# Substitutions in a nanobody directed at Altered inheritance of mitochondria protein 1

The binder covered a helical face and an adjoining strand of Altered inheritance of mitochondria protein 1 from Saccharomycetales. None of these nanobodies was made or assayed, and all structures and binding effects are computational predictions.

Target sequence: MFRSLARKLPQARLGRRFLSSDMDEYETMIYKKLAQELEPSNLSVRDISGGCGSMFAINIESPKFKGLPMIKQHRLVNELLKDEIAKWHGLQLKTKAKK

Starting nanobody: DVQLVESGGGLVQAGGSLRLSCAASGFTFSDYFMYWGRQAPGKGREWVSGIDPVGDRPAYASSVKGRFTISRDNAKNTLYLQMNNLKPEDTALYYCVKTRDESVQYIGIFDEDDYWGQGTQVTVSS

Predicted complex (target, then binder):
Amino acid sequence: MFRSLARKLPQARLGRRFLSSDMDEYETMIYKKLAQELEPSNLSVRDISGGCGSMFAINIESPKFKGLPMIKQHRLVNELLKDEIAKWHGLQLKTKAKK
Amino acid sequence: DVQLVESGGGLVQAGGSLRLSCAASGFTFSDYFMYWGRQAPGKGREWVSGIDPVGDRPAYASSVKGRFTISRDNAKNTLYLQMNNLKPEDTALYYCVKTRDESVQYIGIFDEDDYWGQGTQVTVSS
Repeated sequence: MFRSLARKLPQARLGRRFLSSDMDEYETMIYKKLAQELEPSNLSVRDISGGCGSMFAINIESPKFKGLPMIKQHRLVNELLKDEIAKWHGLQLKTKAKK
Repeated sequence: DVQLVESGGGLVQAGGSLRLSCAASGFTFSDYFMYWGRQAPGKGREWVSGIDPVGDRPAYASSVKGRFTISRDNAKNTLYLQMNNLKPEDTALYYCVKTRDESVQYIGIFDEDDYWGQGTQVTVSS
């Protein structure tokens, strides 16, 4: 059962909201940093540690990844977020180049 | 077929060391994140350590940091785990794990749908 927000979740909305009440301030900070630097066509940042800010799932599709092998795509994100990732206990990172 | 064959486990006294190996075949080893998982008797699976495709960025669970060292040799398609200062709590079946999708990097967490080897038993006596 979701906390209070889940009981009112609108069915017609997209699965992701820009700087919305569905992300906490820290998730939003991470999201903005990636959005600004990598100009993604698709981006999701989720705290998967139950709100503790220590485990994240990140999915990012970006034209900045075009022509890069997968390890270099991951490296771009890892270097951009190196200080944050050093404090986290877990990360699931999925990258995709824009078609 | 993806095959992951772990070896190097055994019985060791507390404070001792073991080196685990995982021979990989059936995929392009150098394209994938690899990690070690473990399962102690009566417990769920636990992420232990992971390493990026080139071997530059090891990561460790807090319970093993400073004692375990992950490495890989892409020329030999082999993943390693050097385990030092072993404790009875490290007793477990240790698994070599390949991520299902080369586009995904895992640190500190795992997906049970990844490819897991059969495991090698490590038993640490007090």

Numbering is sequential along each chain and follows no antibody scheme. On the helical face, binder F33 in CDR1 lay against target H74, while CDR2 met target I71, R75 and E79. CDR3 ran along the target strand from L91 to T95, pairing with its backbone and reaching across to M70, H74 and N78. Each step altered the binder and was compared with the incumbent, the best design up to that point.

## Step 1: V54I

Predicted engagement of the target by the V54I variant intensified. In CDR2, isoleucine packed against target I71 as valine had, and binder D52 gained a salt bridge to target R75. The extra carbon may have improved the hydrophobic fit and settled the loop against the helix. This variant became the incumbent.

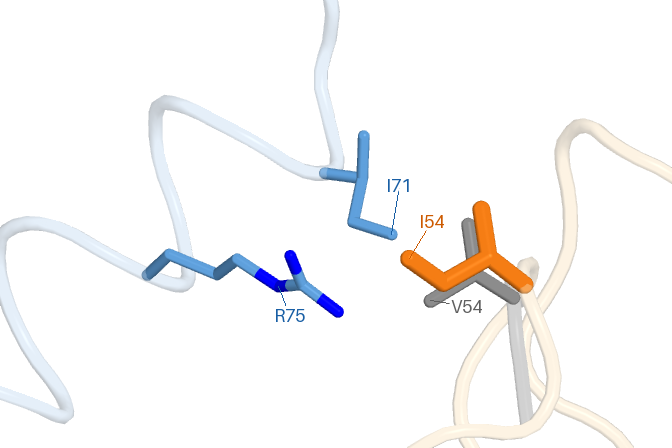
V54I beside target I71 and R75, with the old side chain in gray, the new one in orange and target residues in blue. These views use one predicted model apiece and draw its polar contacts as dashes; the text follows the consensus of the predictions, so the two can differ.

## Step 2: I109Y

Introducing I109Y lowered predicted binding. Binder I109, in CDR3, had rested on target G90, L91 and Q92, whereas the tyrosine variant could not be placed reliably on the target. A large ring with a polar tip may have fitted this stretch of strand less well than a compact aliphatic group. I109 was retained.

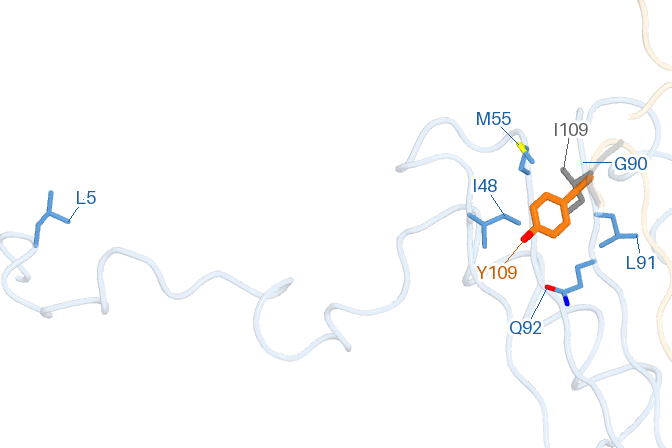
I109Y with target L5, I48, M55, G90, L91 and Q92.

## Step 3: F110R

Under F110R, modelled binding was worse. Binder F110 in CDR3 had only grazed target S4 and A6, and the variant's binding geometry was uncertain. Such marginal contacts did not explain the loss, although the phenyl ring may have supported the shape of CDR3 itself. The substitution was dropped.

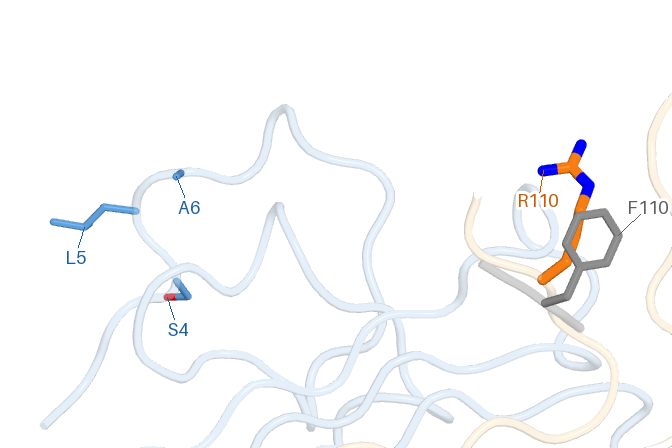
F110R near target S4, L5 and A6.

## Step 4: I109H

The computed effect of I109H was to weaken binding. With isoleucine no longer lying across target G90, L91 and Q92, no dependable complex emerged. Histidine, like tyrosine, is flat and carries polar atoms, so both results suggested a preference for aliphatic packing here. The incumbent stood.

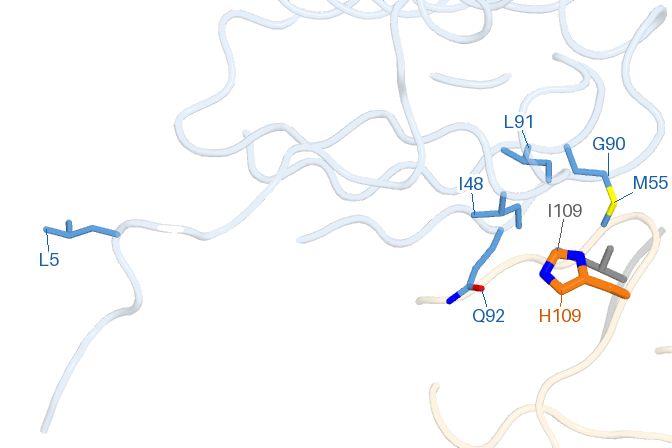
I109H with target L5, I48, M55, G90, L91 and Q92.

## Step 5: G108Q

Our calculations indicated that G108Q disfavored complex formation. Binder G108 in CDR3 had brushed target H89 and G90, and the variant's position on the target was unresolved. Glutamine may have crowded this close approach or prevented a backbone turn that glycine makes easily. Glycine was kept.

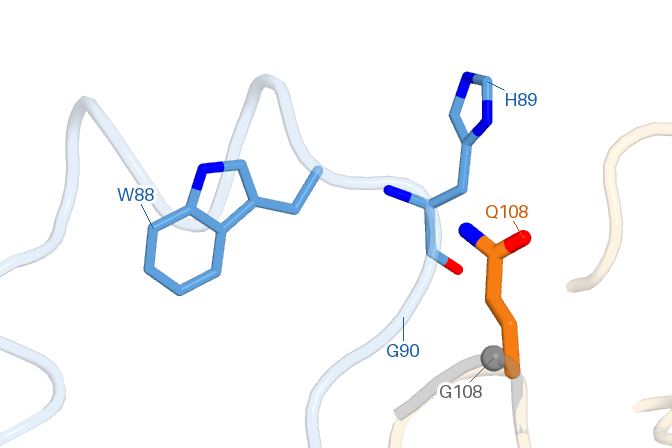
G108Q laid onto the earlier design's pose, near target W88, H89 and G90.

## Step 6: E102D+F110G

For the E102D+F110G variant, predicted engagement waned sharply. In CDR3, E102 had made only glancing contact with target M70 and H74, as had F110 with S4 and A6. The variant had no reliable binding arrangement. Replacing a ring with glycine could have loosened the loop, but that effect could not be separated from the shortening of the acid. Neither substitution was kept.

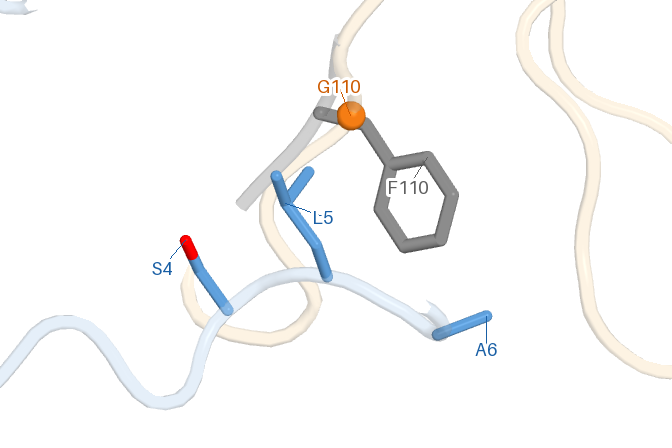
F110G laid onto the earlier design's pose, near target S4, L5 and A6.

## Step 7: F33Y

Introducing F33Y raised predicted binding substantially. Phenylalanine in CDR1 had packed against target H74. Tyrosine preserved that contact, extended the packing to M70 and formed a hydrogen bond with H74. The added hydroxyl probably suited the histidine, which offers both a ring surface and polar nitrogens. The variant became the incumbent.

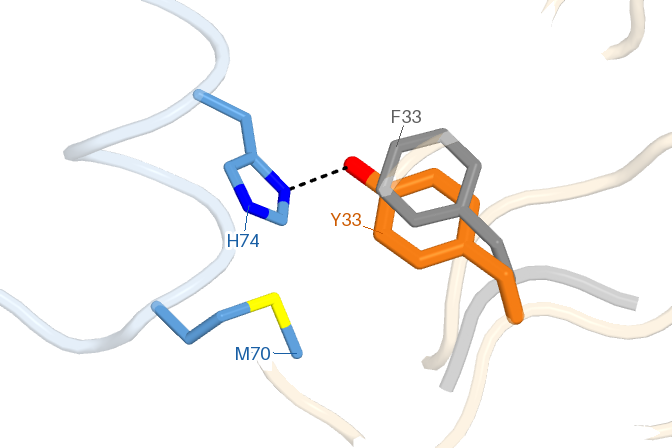
F33Y beside target M70 and H74.

## Step 8: E112D

Under E112D, computed binding was essentially unaffected. Binder E112 in CDR3 had lain against target R7, while the shorter aspartate made no persistent contact with the target. That peripheral contact therefore appeared to contribute little, and E112 stayed.

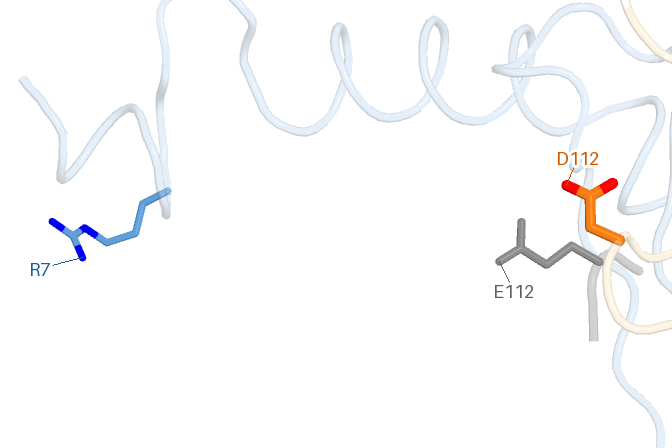
E112D near target R7.

## Step 9: P53I+Q105H

The modelled effect of P53I+Q105H was to weaken binding severely. P53 in CDR2 had packed on target I71. Q105 in CDR3 had lain against H74, hydrogen-bonded to N78 and paired its backbone with L93. No trustworthy complex was obtained for the variant. Histidine may have failed to reproduce the reach of the glutamine amide, or removing proline may have reshaped CDR2. Their effects were not separated, and both were discarded.

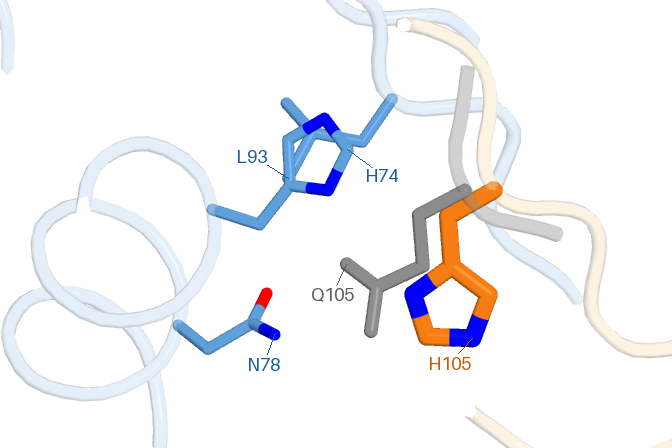
Q105H with target H74, N78 and L93.

## Step 10: R57Y+D101Y

Our calculations indicated that R57Y+D101Y disfavored association with the target. R57 in CDR2 had formed a salt bridge with target E79 and packed against R75 despite their like charges. Y57 packed on R75 and hydrogen-bonded to it, but gave up the bridge. In CDR3, D101 had paired with target K94, whereas Y101 found no stable partner.

Binder D52 and D56 also lost their salt bridges to R75, although Q105 gained packing on target L93. The loss of charge pairing plausibly outweighed the new contacts, but neither substitution could be held responsible alone. The incumbent was retained.

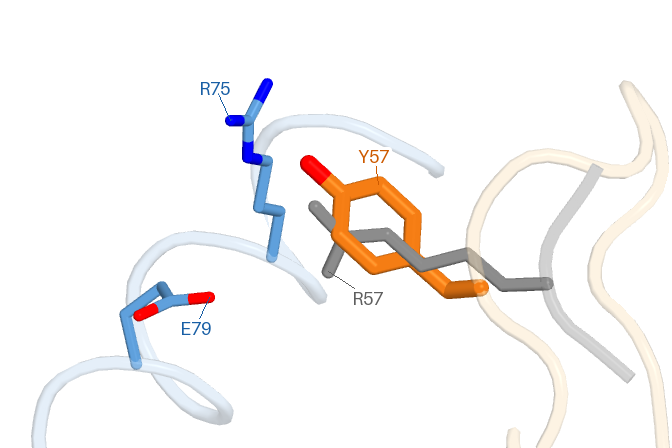
R57Y beside target R75 and E79.

## Step 11: D56E+E102P

Engagement by the D56E+E102P variant was predicted to intensify. E56 in CDR2 maintained the salt bridge that aspartate had made to target R75, and P102 in CDR3 skimmed M70 and H74 much as glutamate had. The contacts thus offered no clear explanation. The longer acid may have reached R75 more easily, or proline may have stiffened CDR3. Both substitutions were carried forward together.

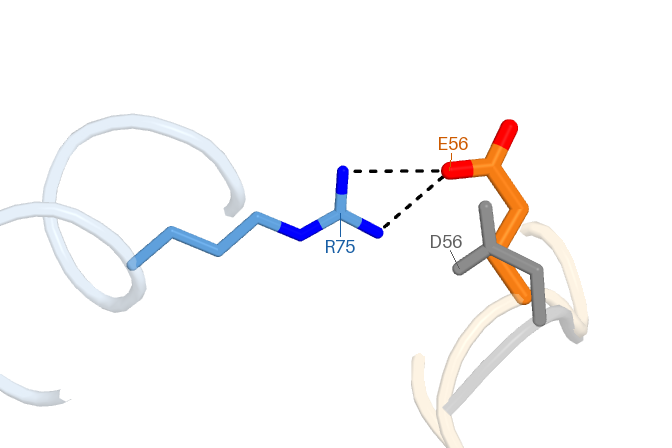
D56E beside target R75.

## Step 12: Y106R+F110L

Introducing Y106R+F110L lowered predicted binding markedly. In CDR3, R106 replaced the tyrosine's packing on target Q92 with a hydrogen bond, while neither F110 nor L110 touched the target consistently. Elsewhere, Q105 gained packing on L93, but the Y33 hydrogen bond to H74 disappeared, as did the D52 salt bridge and R57 packing with R75. These distant losses suggested a shift in how the binder sat, which this step could not assign to either substitution. The pair was dropped.

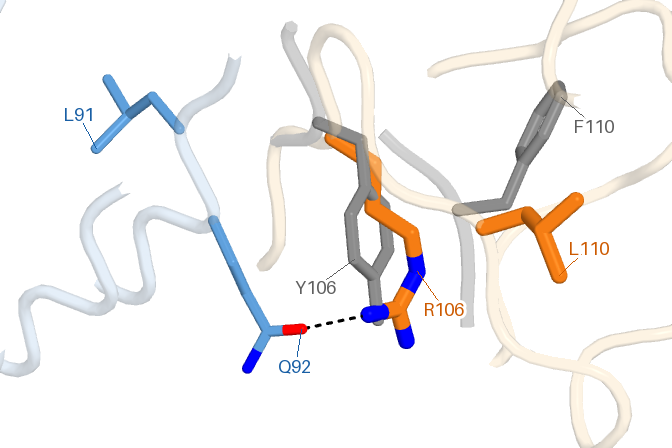
Y106R+F110L with target L91 and Q92.

## Step 13: Y33F

Under Y33F, modelled binding was far worse. Phenylalanine still packed on target H74, but the hydrogen bond and the contact with M70 were gone. This reversal of step 7, in a different background, supported the inference that the hydroxyl mattered. Y33 was retained.

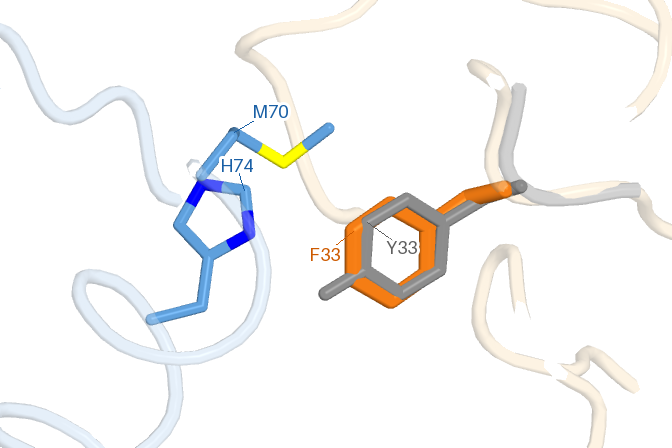
Y33F beside target M70 and H74.

## Step 14: Y106R

The computed effect of Y106R alone was to leave binding about as it was. Tyrosine had packed on target Q92, whereas arginine only grazed L91 and Q92, so that packing appeared dispensable. The large loss in step 12 therefore pointed to F110L, by itself or in combination with R106, consistent with a structural role for F110. The incumbent kept Y106.

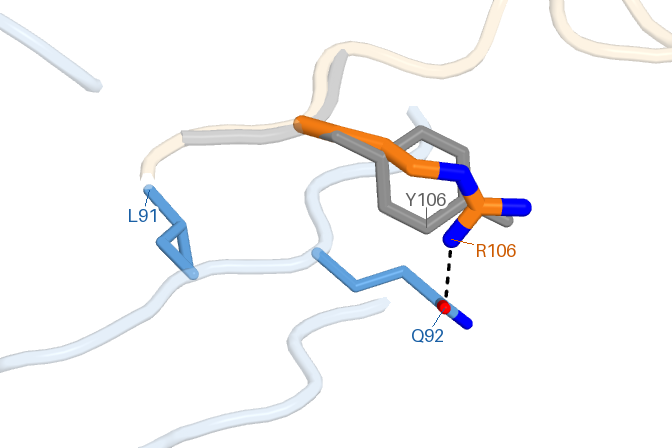
Y106R near target L91 and Q92.

## Step 15: I107E

Our calculations indicated that I107E strongly disfavored complex formation. I107 in CDR3 had both packed against target L91 and hydrogen-bonded to it backbone to backbone. The variant could not be positioned with confidence. A carboxylate against leucine would be costly to desolvate, and glutamate favors strand geometry less than isoleucine does, so either effect may have undone the pairing. I107 stayed.

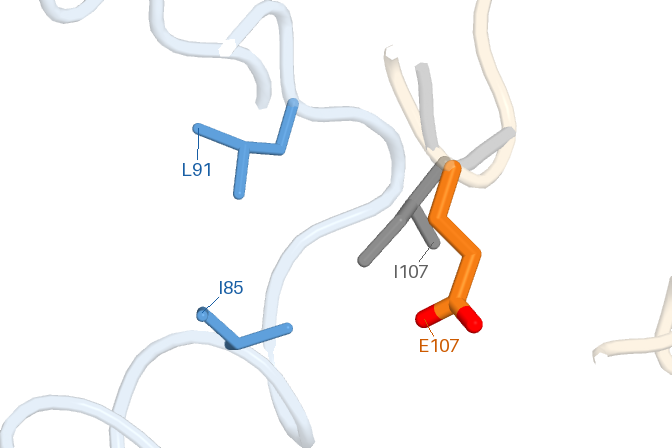
I107E laid onto the earlier design's pose, near target I85 and L91.

## Step 16: E112D

With E112D applied to the updated incumbent, predicted engagement persisted essentially unchanged. Neither acid now made a lasting contact with the target, which agreed with the minor role inferred in step 8. The substitution was not adopted.

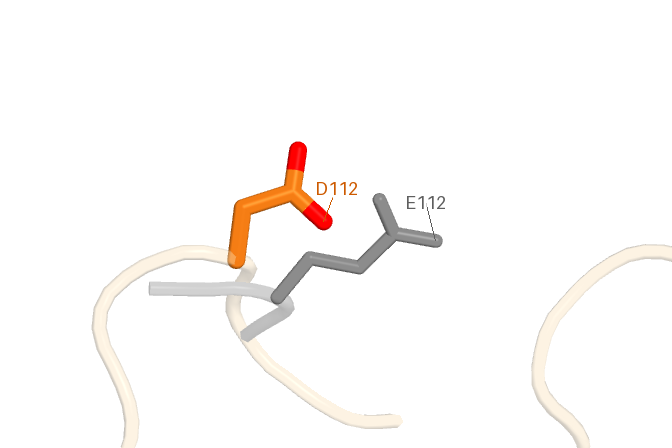
E112D, with no target residue close enough to be drawn.

## Step 17: S103N

Introducing S103N left predicted binding largely intact. Both serine and asparagine at this CDR3 position made a backbone hydrogen bond to target H74. Because the bond used the main chain, exchanging these small polar side chains probably mattered little. S103 was kept.

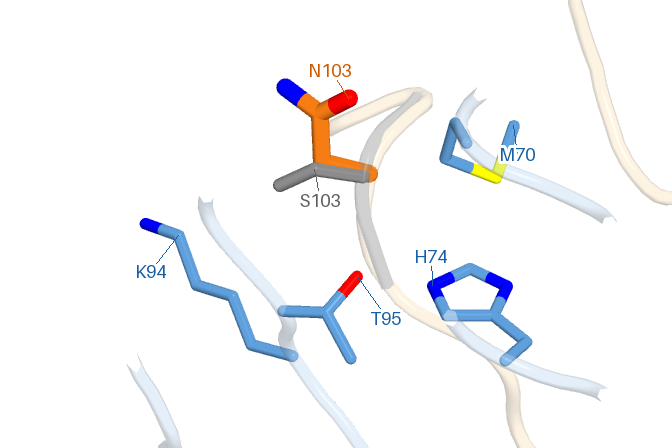
S103N with target M70, H74, K94 and T95.

## The resulting design

The best design carried F33Y+V54I+D56E+E102P. It was predicted to bind far better than the starting nanobody, and its interface was modelled with confidence.

Final nanobody: DVQLVESGGGLVQAGGSLRLSCAASGFTFSDYYMYWGRQAPGKGREWVSGIDPIGERPAYASSVKGRFTISRDNAKNTLYLQMNNLKPEDTALYYCVKTRDPSVQYIGIFDEDDYWGQGTQVTVSS

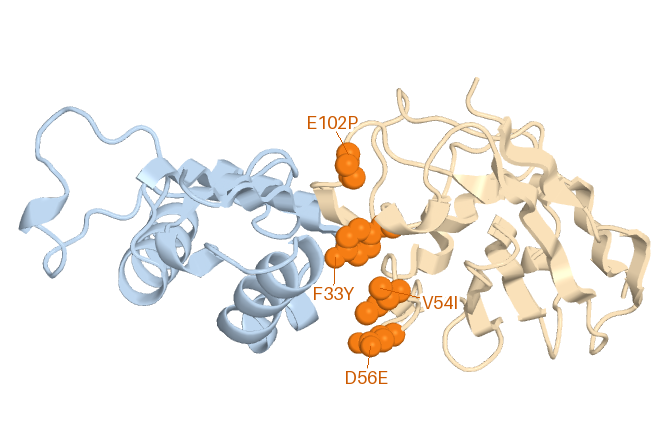
The whole final complex, with the target in pale blue, the binder in pale orange and side chains that differ from the start as orange spheres.

## What the predictions favored for this target

On the helical face, the predictions most clearly favored tyrosine at binder position 33, packing on target M70 and H74 and hydrogen-bonding to H74. Isoleucine was preferred to valine at position 54, against target I71. The best model also matched charges, with binder D52 and E56 facing R75, R57 facing E79 and D101 facing K94. E56 and P102 were supported only as a pair.

Along the strand, the favored arrangement paired the backbones of binder Q105 and I107 with target L93 and L91. Q105 also hydrogen-bonded to N78, and V104 packed on K94. Aliphatic side chains were preferred at 107, against L91, and at 109, against M55 and G90 through Q92. G108 and F110 were best left in place despite little direct contact, possibly because they shaped CDR3. Positions 103, 106 and 112 tolerated the replacements tried without gaining from them.

The predictions argued against removing the hydroxyl at 33, placing an acid at 107, enlarging 108, putting polar rings at 109 or replacing the phenyl ring at 110. They also disfavored R57Y+D101Y, which stripped away salt bridges, and P53I+Q105H, although the individual contributions within those pairs remained unknown.